# Antibody Fv against an IS110-like transposase N-terminal domain

## The starting design and how it sits

The target is the N-terminal domain of an IS110-like transposase from Bacillota, a family of enzymes that move mobile DNA. The binder is an antibody Fv with a heavy chain (HC) and a light chain (LC), each numbered sequentially from its first residue.

Target sequence: MEILIERCCGLDVHKKSITACIITPKGKEIRSFETLTRRLVDLVDWIKSERCSHVAMESTGDYWKPIYNLLELEDVKPIVVNAQHIKAVPGEKRM

Starting design: VH: EVQLVESGGGLVQPGGSLRLSCAASGFTLEGYANSWVRQAPGKGLEWVSVIRSADRTYYADSVKGRFTISRHNSKNTLYLQMNSLRAEDTAVYYCARDRISDTVWGQGTTVTVSS VL: DIVMTQSPSFLSASVGDRVTITCRASQGSPITLAWYQQKPGKAPKLLIYAGELLKSGVPSRFSGSGSGTEFTLTISSLQPEDFATYYCQQLSVDSPYTFGQGTKLEIK

Predicted structure:
Amino acid sequence: MEILIERCCGLDVHKKSITACIITPKGKEIRSFETLTRRLVDLVDWIKSERCSHVAMESTGDYWKPIYNLLELEDVKPIVVNAQHIKAVPGEKRM
Amino acid sequence: EVQLVESGGGLVQPGGSLRLSCAASGFTLEGYANSWVRQAPGKGLEWVSVIRSADRTYYADSVKGRFTISRHNSKNTLYLQMNSLRAEDTAVYYCARDRISDTVWGQGTTVTVSS
Amino acid sequence: DIVMTQSPSFLSASVGDRVTITCRASQGSPITLAWYQQKPGKAPKLLIYAGELLKSGVPSRFSGSGSGTEFTLTISSLQPEDFATYYCQQLSVDSPYTFGQGTKLEIK
């Protein structure tokens, strides 16, 4: 029996926007969100609705911290990685 | 039904210790951020501590080094160990299950620190 | 810790009045801000989350607005059950959960 992480999310975080990519067994979907609190709540809701077990995000300055704190509050396990990991939406396949 | 019930409050002398408990029912504490919030008599709400996923903990400056939050997942119970208690720690202590849109509160337990 | 300052601390108003309560952060921009209602002897009740989103089951006369360091709770037409103490609560990067000092709303 093969065990894979089947539901994961990659975030490319900038000052005013986040580009999010979710990979599930059904495929890949990309959305962009403004870094306004209401839109960050929408992003967290989307990640949870897809039942993502792992979220990886690019670390540049402190722009990652707001979404990181919201995800952690919702018991989603975020990690901050370098740009190479974020560009190749993280999953067990890359590691 | 989702419910939180605090216990372990009481009268204690300054410098003493007390452990508060918060029993959860209707949900599993492990999947949520859980916090303690206190309210001194006639005063406002003061956040005290939170334990998040992966057991990361945070404390208000007023209690750092004296209070310890913990969670026992098999008992579905949140704890607050309070040491070196001071008169200003006198309050009703609430536990809460934290979510952005769905925070649940207990009814509180009273701690009185008095000579 | 970020200090949240509510204004006013005390408000006397009549049924049917429109009231506004303001909450200001001492620094930074809170990631999210919640508004709570508390009646004597009861635990707080969530009204508004994420600054402007209405909690399910809360009457539409309650609304929230604001961004950055300043946030507002508005009650468009006070009802008898709205006389209570109101608190804002913020989440920020390095100090996750601080409350304002509260606003006590009394019947005039």
């Amino acid at each position: 029996m093969e065990i894979l992480i089947e539901r994961c999310c990659g975030l490319d975080v900038h000052k005013k926007s986040i580009t999010a990519c979710i990979i599930t067994p059904k495929g890949k979907e990309i959305r962009s969100f403004e870094t306004l609190t209401r839109r960050l709540v929408d992003l967290v809701d989307w990640i949870k609705s897809e039942r993502c077990s792992h979220v990886a995000m690019e670390s540049t300055g402190d722009y990652w911290k707001p979404i990181y704190n919201l995800l952690e509050l919702e018991d989603v396990k975020p990690i901050v990685v370098n740009a190479q990991h974020i560009k190749a939406v993280p999953g067990e396949k890359r590691m | 039904e989702v419910q939180l019930v605090e216990s372990g409050g009481g009268l204690v002398q300054p410098g003493g210790s007390l452990r508060l408990s918060c029993a959860a029912s209707g949900f599993t504490l492990e999947g949520y951020a859980n916090s303690w919030v206190r309210q001194a008599p006639g005063k406002g709400l003061e956040w005290v501590s939170v334990i998040r996923s992966a057991d990361r903990t945070y404390y208000a400056d007023s209690v750092k080094g004296r209070f310890t939050i913990s969670r026992h997942n098999s008992k579905n119970t949140l704890y607050l160990q309070m040491n070196s208690l001071r008169a200003e720690d006198t309050a009703v202590y609430y536990c809460a299950r934290d979510r952005i849109s769905d925070t649940v509160w207990g009814q509180g337990t009273t701690v009185t620190v008095s000579s | 810790d970020i200090v949240m300052t509510q204004s006013p601390s005390f408000l006397s108003a009549s049924v049917g009045d429109r009231v506004t309560i303001t909450c200001r952060a001492s620094q930074g921009s809170p990631i999210t801000l919640a508004w709570y209602q508390q009646k004597p002897g009861k635990a707080p009740k969530l009204l508004i989350y994420a600054g402007e989103l209405l909690k399910s089951g809360v009457p539409s006369r309650f609304s929230g607005s604001g961004s950055g360091t300043e946030f507002t709770l508005t009650i468009s037409s006070l009802q008898p059950e709205d006389f209570a103490t109101y608190y804002c609560q913020q989440l920020s990067v390095d100090s996750p959960y601080t409350f304002g000092q509260g606003t006590k709303l009394e019947i005039k």

All structures and binding outcomes here are computed, and only experiments could confirm them.

In the starting model, HC Arg52 and Arg56 in CDR-H2 form salt bridges with target Glu72, and Arg52 also hydrogen-bonds to target Asn69. In CDR-H3, HC Arg99 pairs with target Glu74, while Ile100 packs against target Leu70 and Leu73. LC Ile31 rests on target Asn69 and Leu70, LC Leu53 on target Arg38, and LC Val93 on target Lys65. The surface thus offers both acidic and greasy patches. This design is the first template.

## The tip of CDR-H3

The first variant combines R99T and I100V in HC. It is disfavored by the calculation, so the template stays. Arg99 holds a salt bridge with target Glu74, and Ile100 packs on target Leu70, Leu73 and Glu74. The variant yields no reliable pose, so its new contacts cannot be read. Losing the positive charge of Arg99 may contribute, but the two replacements are not separated.

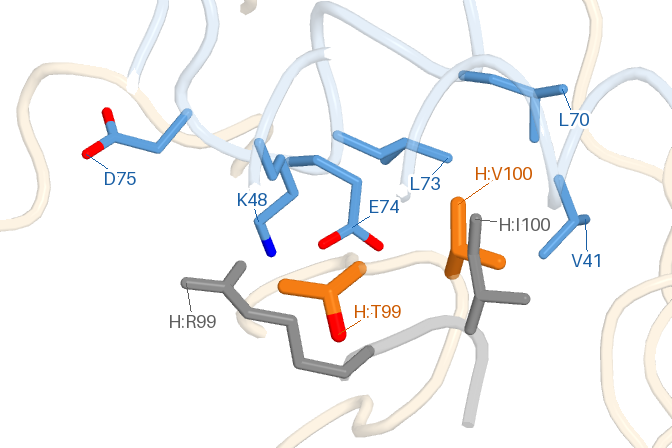
HC R99T and I100V, with the old side chains in gray, the new ones in orange and target residues, including Leu70, Leu73 and Glu74, in blue. Only one of the repeated predictions is pictured each time, with dashes for its possible hydrogen bonds; the discussion ignores those that don't recur across predictions.

HC S101R is tried alone on the same template. Predicted binding is essentially unchanged, and the replacement is not kept. Ser101 has no lasting target contact, whereas Arg101 forms salt bridges with target Asp45 and Glu74. The backbone hydrogen bond from HC Ile100 to Glu74 disappears, which perhaps offsets the new charge pairing.

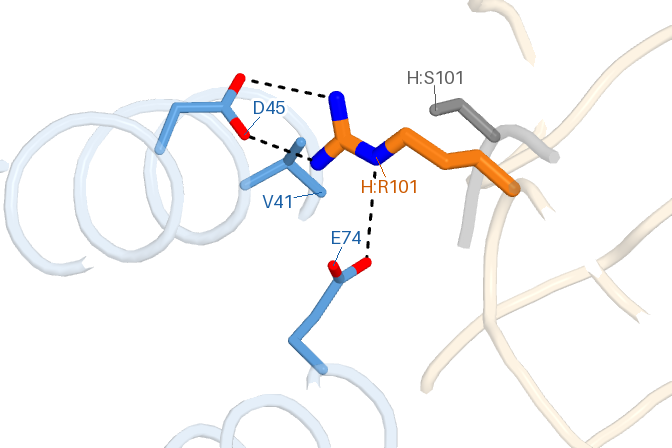
HC S101R near target Val41, Asp45 and Glu74.

## The light-chain loops

Two neighbors in CDR-L3 change together: LC V93A and D94R. This variant comes out ahead in the prediction and becomes the template. Val93 packs on target Lys65; in a shifted pose, Ala93 packs on target Glu72 instead. Residue 94 makes no lasting contact as either Asp or Arg. HC Arg52 exchanges its salt bridge with Glu72 for a hydrogen bond to the backbone of target Leu73, and the backbones of HC Gly31 and Ser53 gain hydrogen bonds to target Lys48 and Asp75. The smaller Ala may allow the shift, but the contacts do not show which replacement matters.

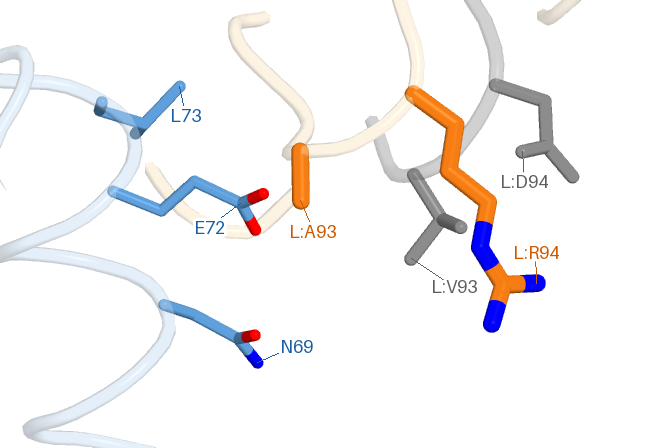
LC V93A and D94R, with the old binder laid onto the new pose, near target Asn69, Glu72 and Leu73.

HC S101N is paired with LC I31A. The model sees no real difference in binding, and the template stands. Asn101 packs on target Val41 and hydrogen-bonds to target Asp45, where Ser101 makes only slight contact. Ala31 keeps the packing on target Asn69 but loses Leu73. A polar gain in one loop may balance a loss of greasy surface in the other.

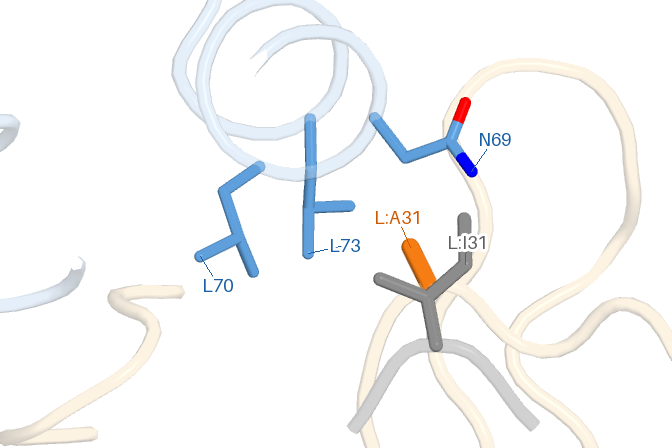
LC I31A near target Asn69, Leu70 and Leu73.

LC L53F and A93K come next as a pair. The variant is less likely to bind, by the model, and is dropped. Lys93 does gain a salt bridge with target Glu72. Phe53, however, keeps target Thr37 and Arg38 but loses Val41, and hydrogen bonds made by HC Arg52 and LC Glu52 vanish. The larger side chains may disturb their surroundings, though the blame cannot be divided.

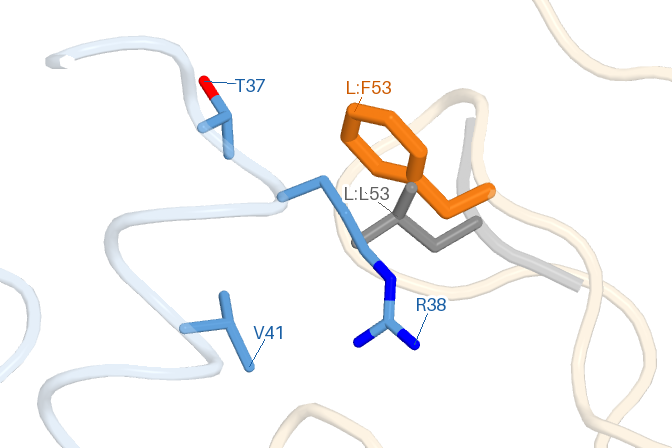
LC L53F near target Thr37, Arg38 and Val41.

LC I31M and L53Y are then tested together. Predicted binding holds level, so the template does not change. Met31 has only a weak contact with target Asn69, where Ile31 packs on Asn69 and Leu73. Tyr53 gives up Thr37 and Val41 but hydrogen-bonds to the backbone of target Arg38. LC Ala93 also picks up a backbone hydrogen bond to Asn69, so new polar contacts may make up for lost packing.

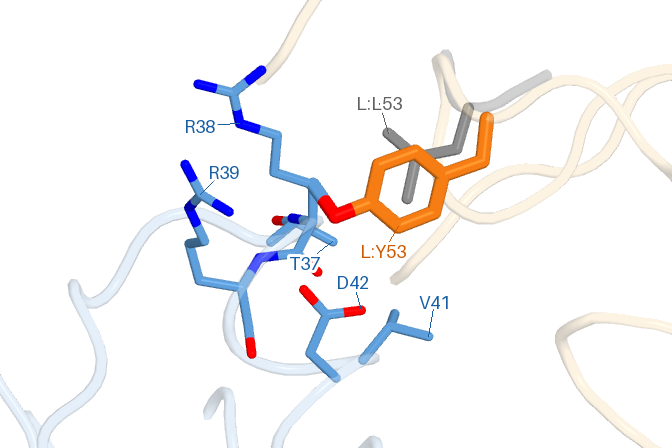
LC L53Y near target Thr37, Arg38 and Val41.

## Heavy-chain loops around the acidic patch

One variant joins HC R52Q to LC A93H. It is predicted to impair binding, and the template remains. Arg52 hydrogen-bonds to the backbone of target Leu73; Gln52 has only faint contact with target Glu72 and Asp75. His93 still packs on Glu72 and adds target Tyr68. A neutral Gln suits this acidic patch less well than Arg, a likely but not isolated cause.

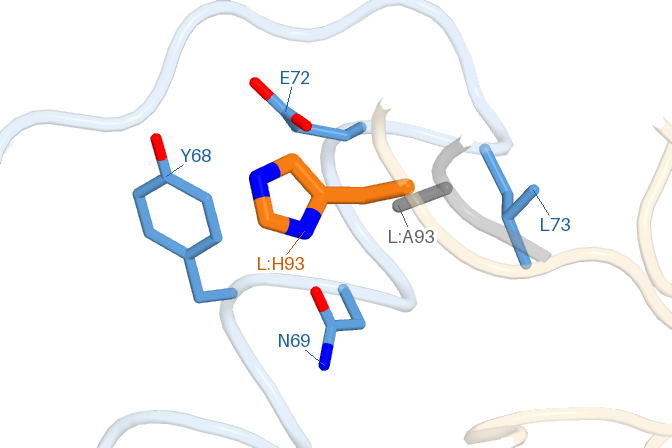
LC A93H near target Tyr68, Asn69, Glu72 and Leu73.

HC Y32F and D98G are introduced together. The variant falls behind in the prediction and is set aside. Tyr32 lightly touches target Lys48 and Asp75, and Asp98 lightly touches Glu74; their successors have no steady contact. The backbone hydrogen bond from HC Gly31 to Lys48 is also lost, as is LC Ile31's packing on Asn69 and Leu73. Phe lacks Tyr's polar hydroxyl, which may matter, but neither replacement is tested alone.

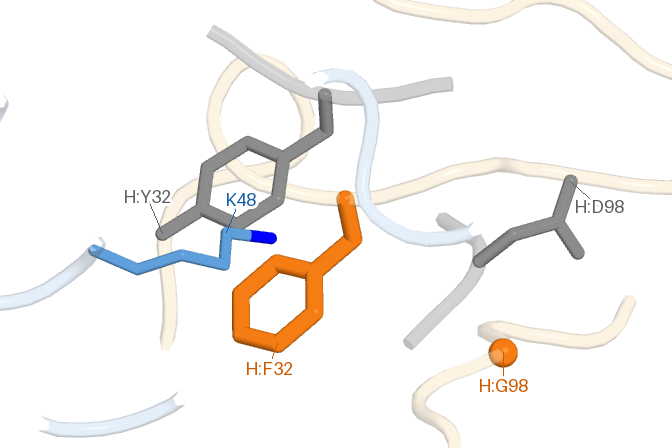
HC Y32F and D98G near target Lys48.

HC R52G is combined with S101N. The calculation disfavors this variant strongly, and the template is retained. Arg52's hydrogen bond to the Leu73 backbone has no possible side-chain substitute in Gly, and the variant gives no dependable pose. S101N caused no net change when paired with I31A, so suspicion falls on R52G, without proof.

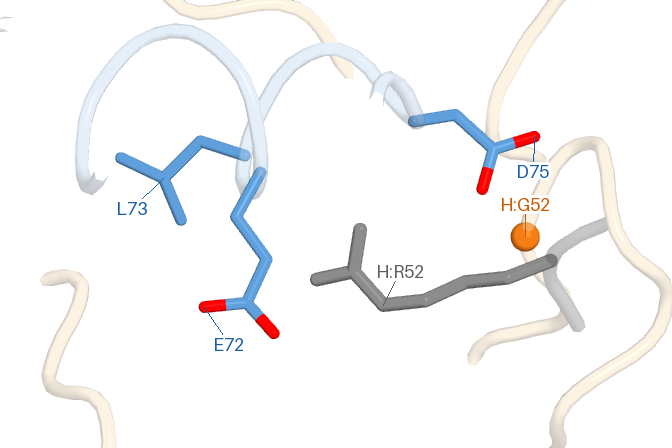
HC R52G, laid onto the earlier design's pose, near target Glu72, Leu73 and Asp75.

In CDR-H3, HC D98I accompanies S101R. Predicted binding is improved, and the pair is carried into a new template. Ile98 makes only slight contact with target Leu73, while Arg101 forms a salt bridge with target Asp45. HC Arg99 gives up its own salt bridge with Asp45 and packs on Glu74. Placing positive charge at 101 fits the acidic surroundings, but the share owed to D98I is unknown.

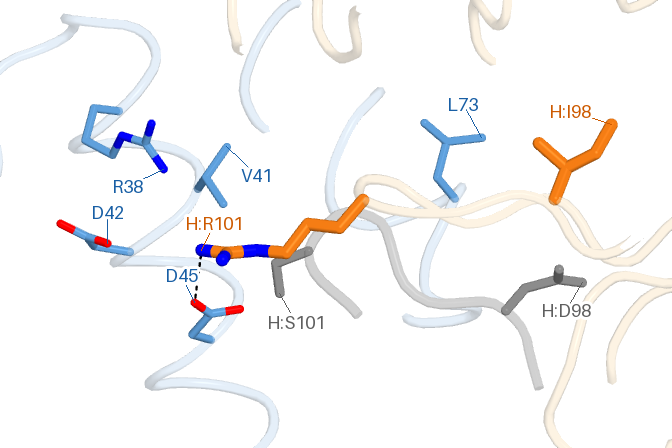
HC S101R and D98I near target Arg38, Asp42, Asp45 and Leu73.

## The center of CDR-L3

LC L91I is a single replacement. It is far less likely to bind, by the model, so the template stays. Both Leu91 and Ile91 pack on target Leu73, yet the pose shifts. HC Arg52 loses a hydrogen bond to the Glu72 backbone, and LC Glu52 trades its hydrogen bond with Thr37 for a salt bridge with Arg38. These changes do not fully explain so large a drop.

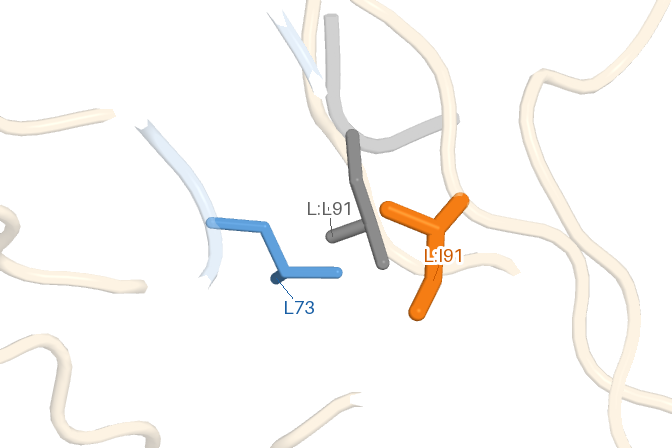
LC L91I near target Leu73.

LC L91R changes the same position. This variant is favored by the calculation and becomes the template. Arg91 still packs on Leu73, with no charged partner of its own. Elsewhere, HC Arg99 regains a salt bridge with Glu74, Arg56 packs on target Lys77, and Gly31's backbone again hydrogen-bonds to Lys48. The benefit may be indirect; the contact at 91 alone does not account for it.

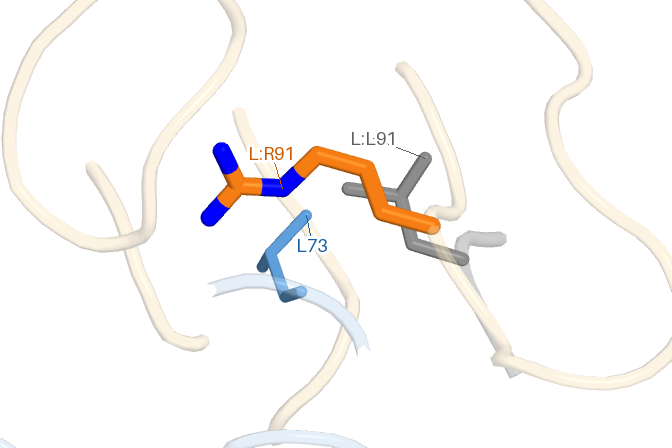
LC L91R near target Leu73.

## Heavy-chain loops and the light-chain framework

HC G31E and I100E are made together. Predicted binding is reduced, and neither is kept. Glu31 retains the backbone hydrogen bond to Lys48 and adds a salt bridge with target Arg51. Ile100 packs on target Val41, Val44, Leu70, Leu73 and Glu74; Glu100 loses that packing and keeps only the backbone hydrogen bond to Glu74. A negative charge is probably a poor match for this greasy, partly acidic pocket.

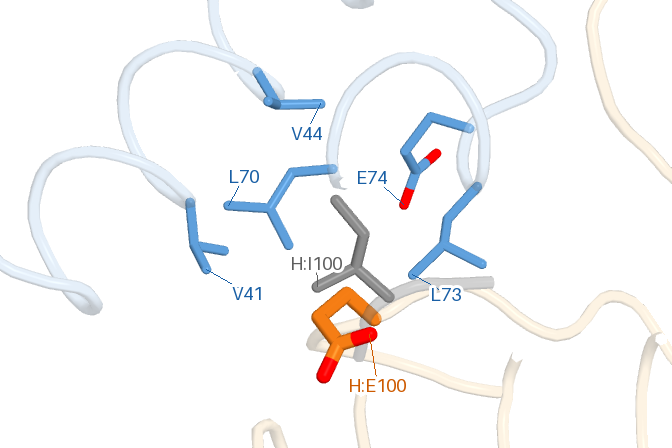
HC I100E near target Val41, Val44, Leu70, Leu73 and Glu74.

HC R52K stands alone. It makes no appreciable difference in the prediction, and the template keeps Arg52. Both side chains form a salt bridge with target Glu72, plausibly because both carry a positive charge.

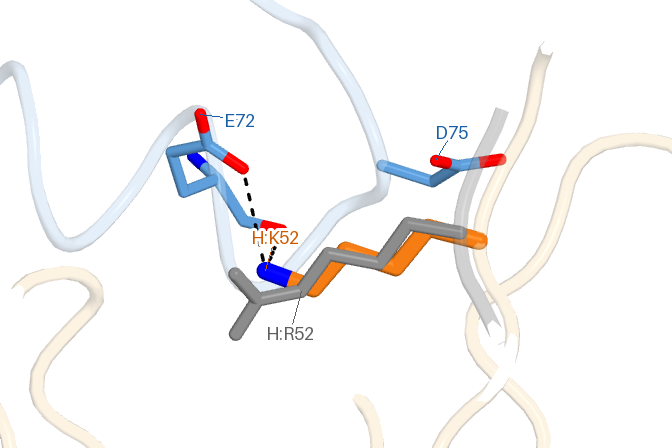
HC R52K near target Glu72 and Asp75.

LC Y49D alters a framework residue. The variant is predicted to impair binding severely and is rejected. Tyr49 hydrogen-bonds to target Arg38, whereas Asp49 has no lasting contact. LC Pro30 gains contacts, but HC Gly31 loses its hydrogen bond to Lys48. Asp has the right charge for Arg38, so its shorter side chain may be the problem.

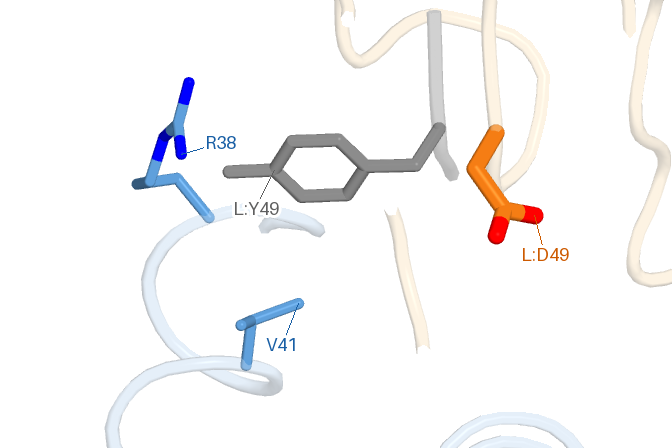
LC Y49D near target Arg38 and Val41.

## The final design

The best design is the template carrying HC D98I and S101R with LC L91R, V93A and D94R. It is predicted to bind far better than the starting design.

Final design: VH: EVQLVESGGGLVQPGGSLRLSCAASGFTLEGYANSWVRQAPGKGLEWVSVIRSADRTYYADSVKGRFTISRHNSKNTLYLQMNSLRAEDTAVYYCARIRIRDTVWGQGTTVTVSS VL: DIVMTQSPSFLSASVGDRVTITCRASQGSPITLAWYQQKPGKAPKLLIYAGELLKSGVPSRFSGSGSGTEFTLTISSLQPEDFATYYCQQRSARSPYTFGQGTKLEIK

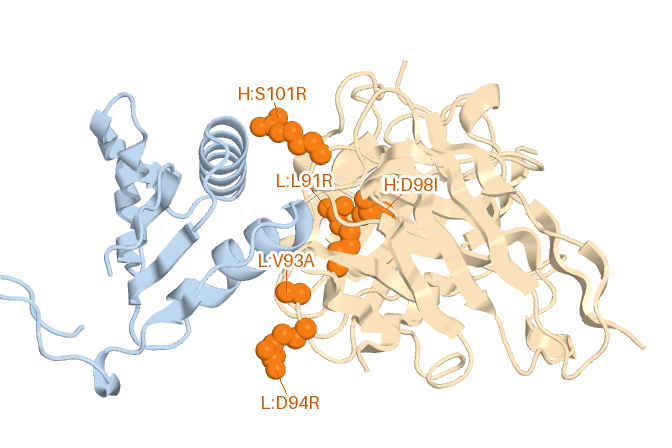
The whole final complex, with the target in pale blue, the binder in pale orange and the side chains that differ from the start as orange spheres.

## What this target wants from a binder

The predictions favor positive charge facing the target's acidic residues. At HC 52, Arg and Lys score alike, while the variants with Gln or Gly fall behind, though each of those carries a second replacement. HC Arg56 and Arg99 also form modelled salt bridges, and Arg101 pairs with Asp42 and Asp45. Arg101 helps only in company with D98I; alone on the starting design, it is neutral.

HC 100 sits among greasy target residues, so a nonpolar side chain such as Ile looks best, and an acidic one looks risky. On the light chain, Tyr49 is worth keeping for its hydrogen bond to Arg38. LC 91 favors Arg over Leu, and Leu over Ile, for reasons the contacts leave open. Small Ala at LC 93 is the safer choice, since the variants with Lys or His there do worse, again alongside other changes. LC 31 and 53 appear more tolerant: paired changes to Ala or Met at 31, and to Tyr at 53, leave the prediction level, while Phe at 53 appears only in a weaker pair.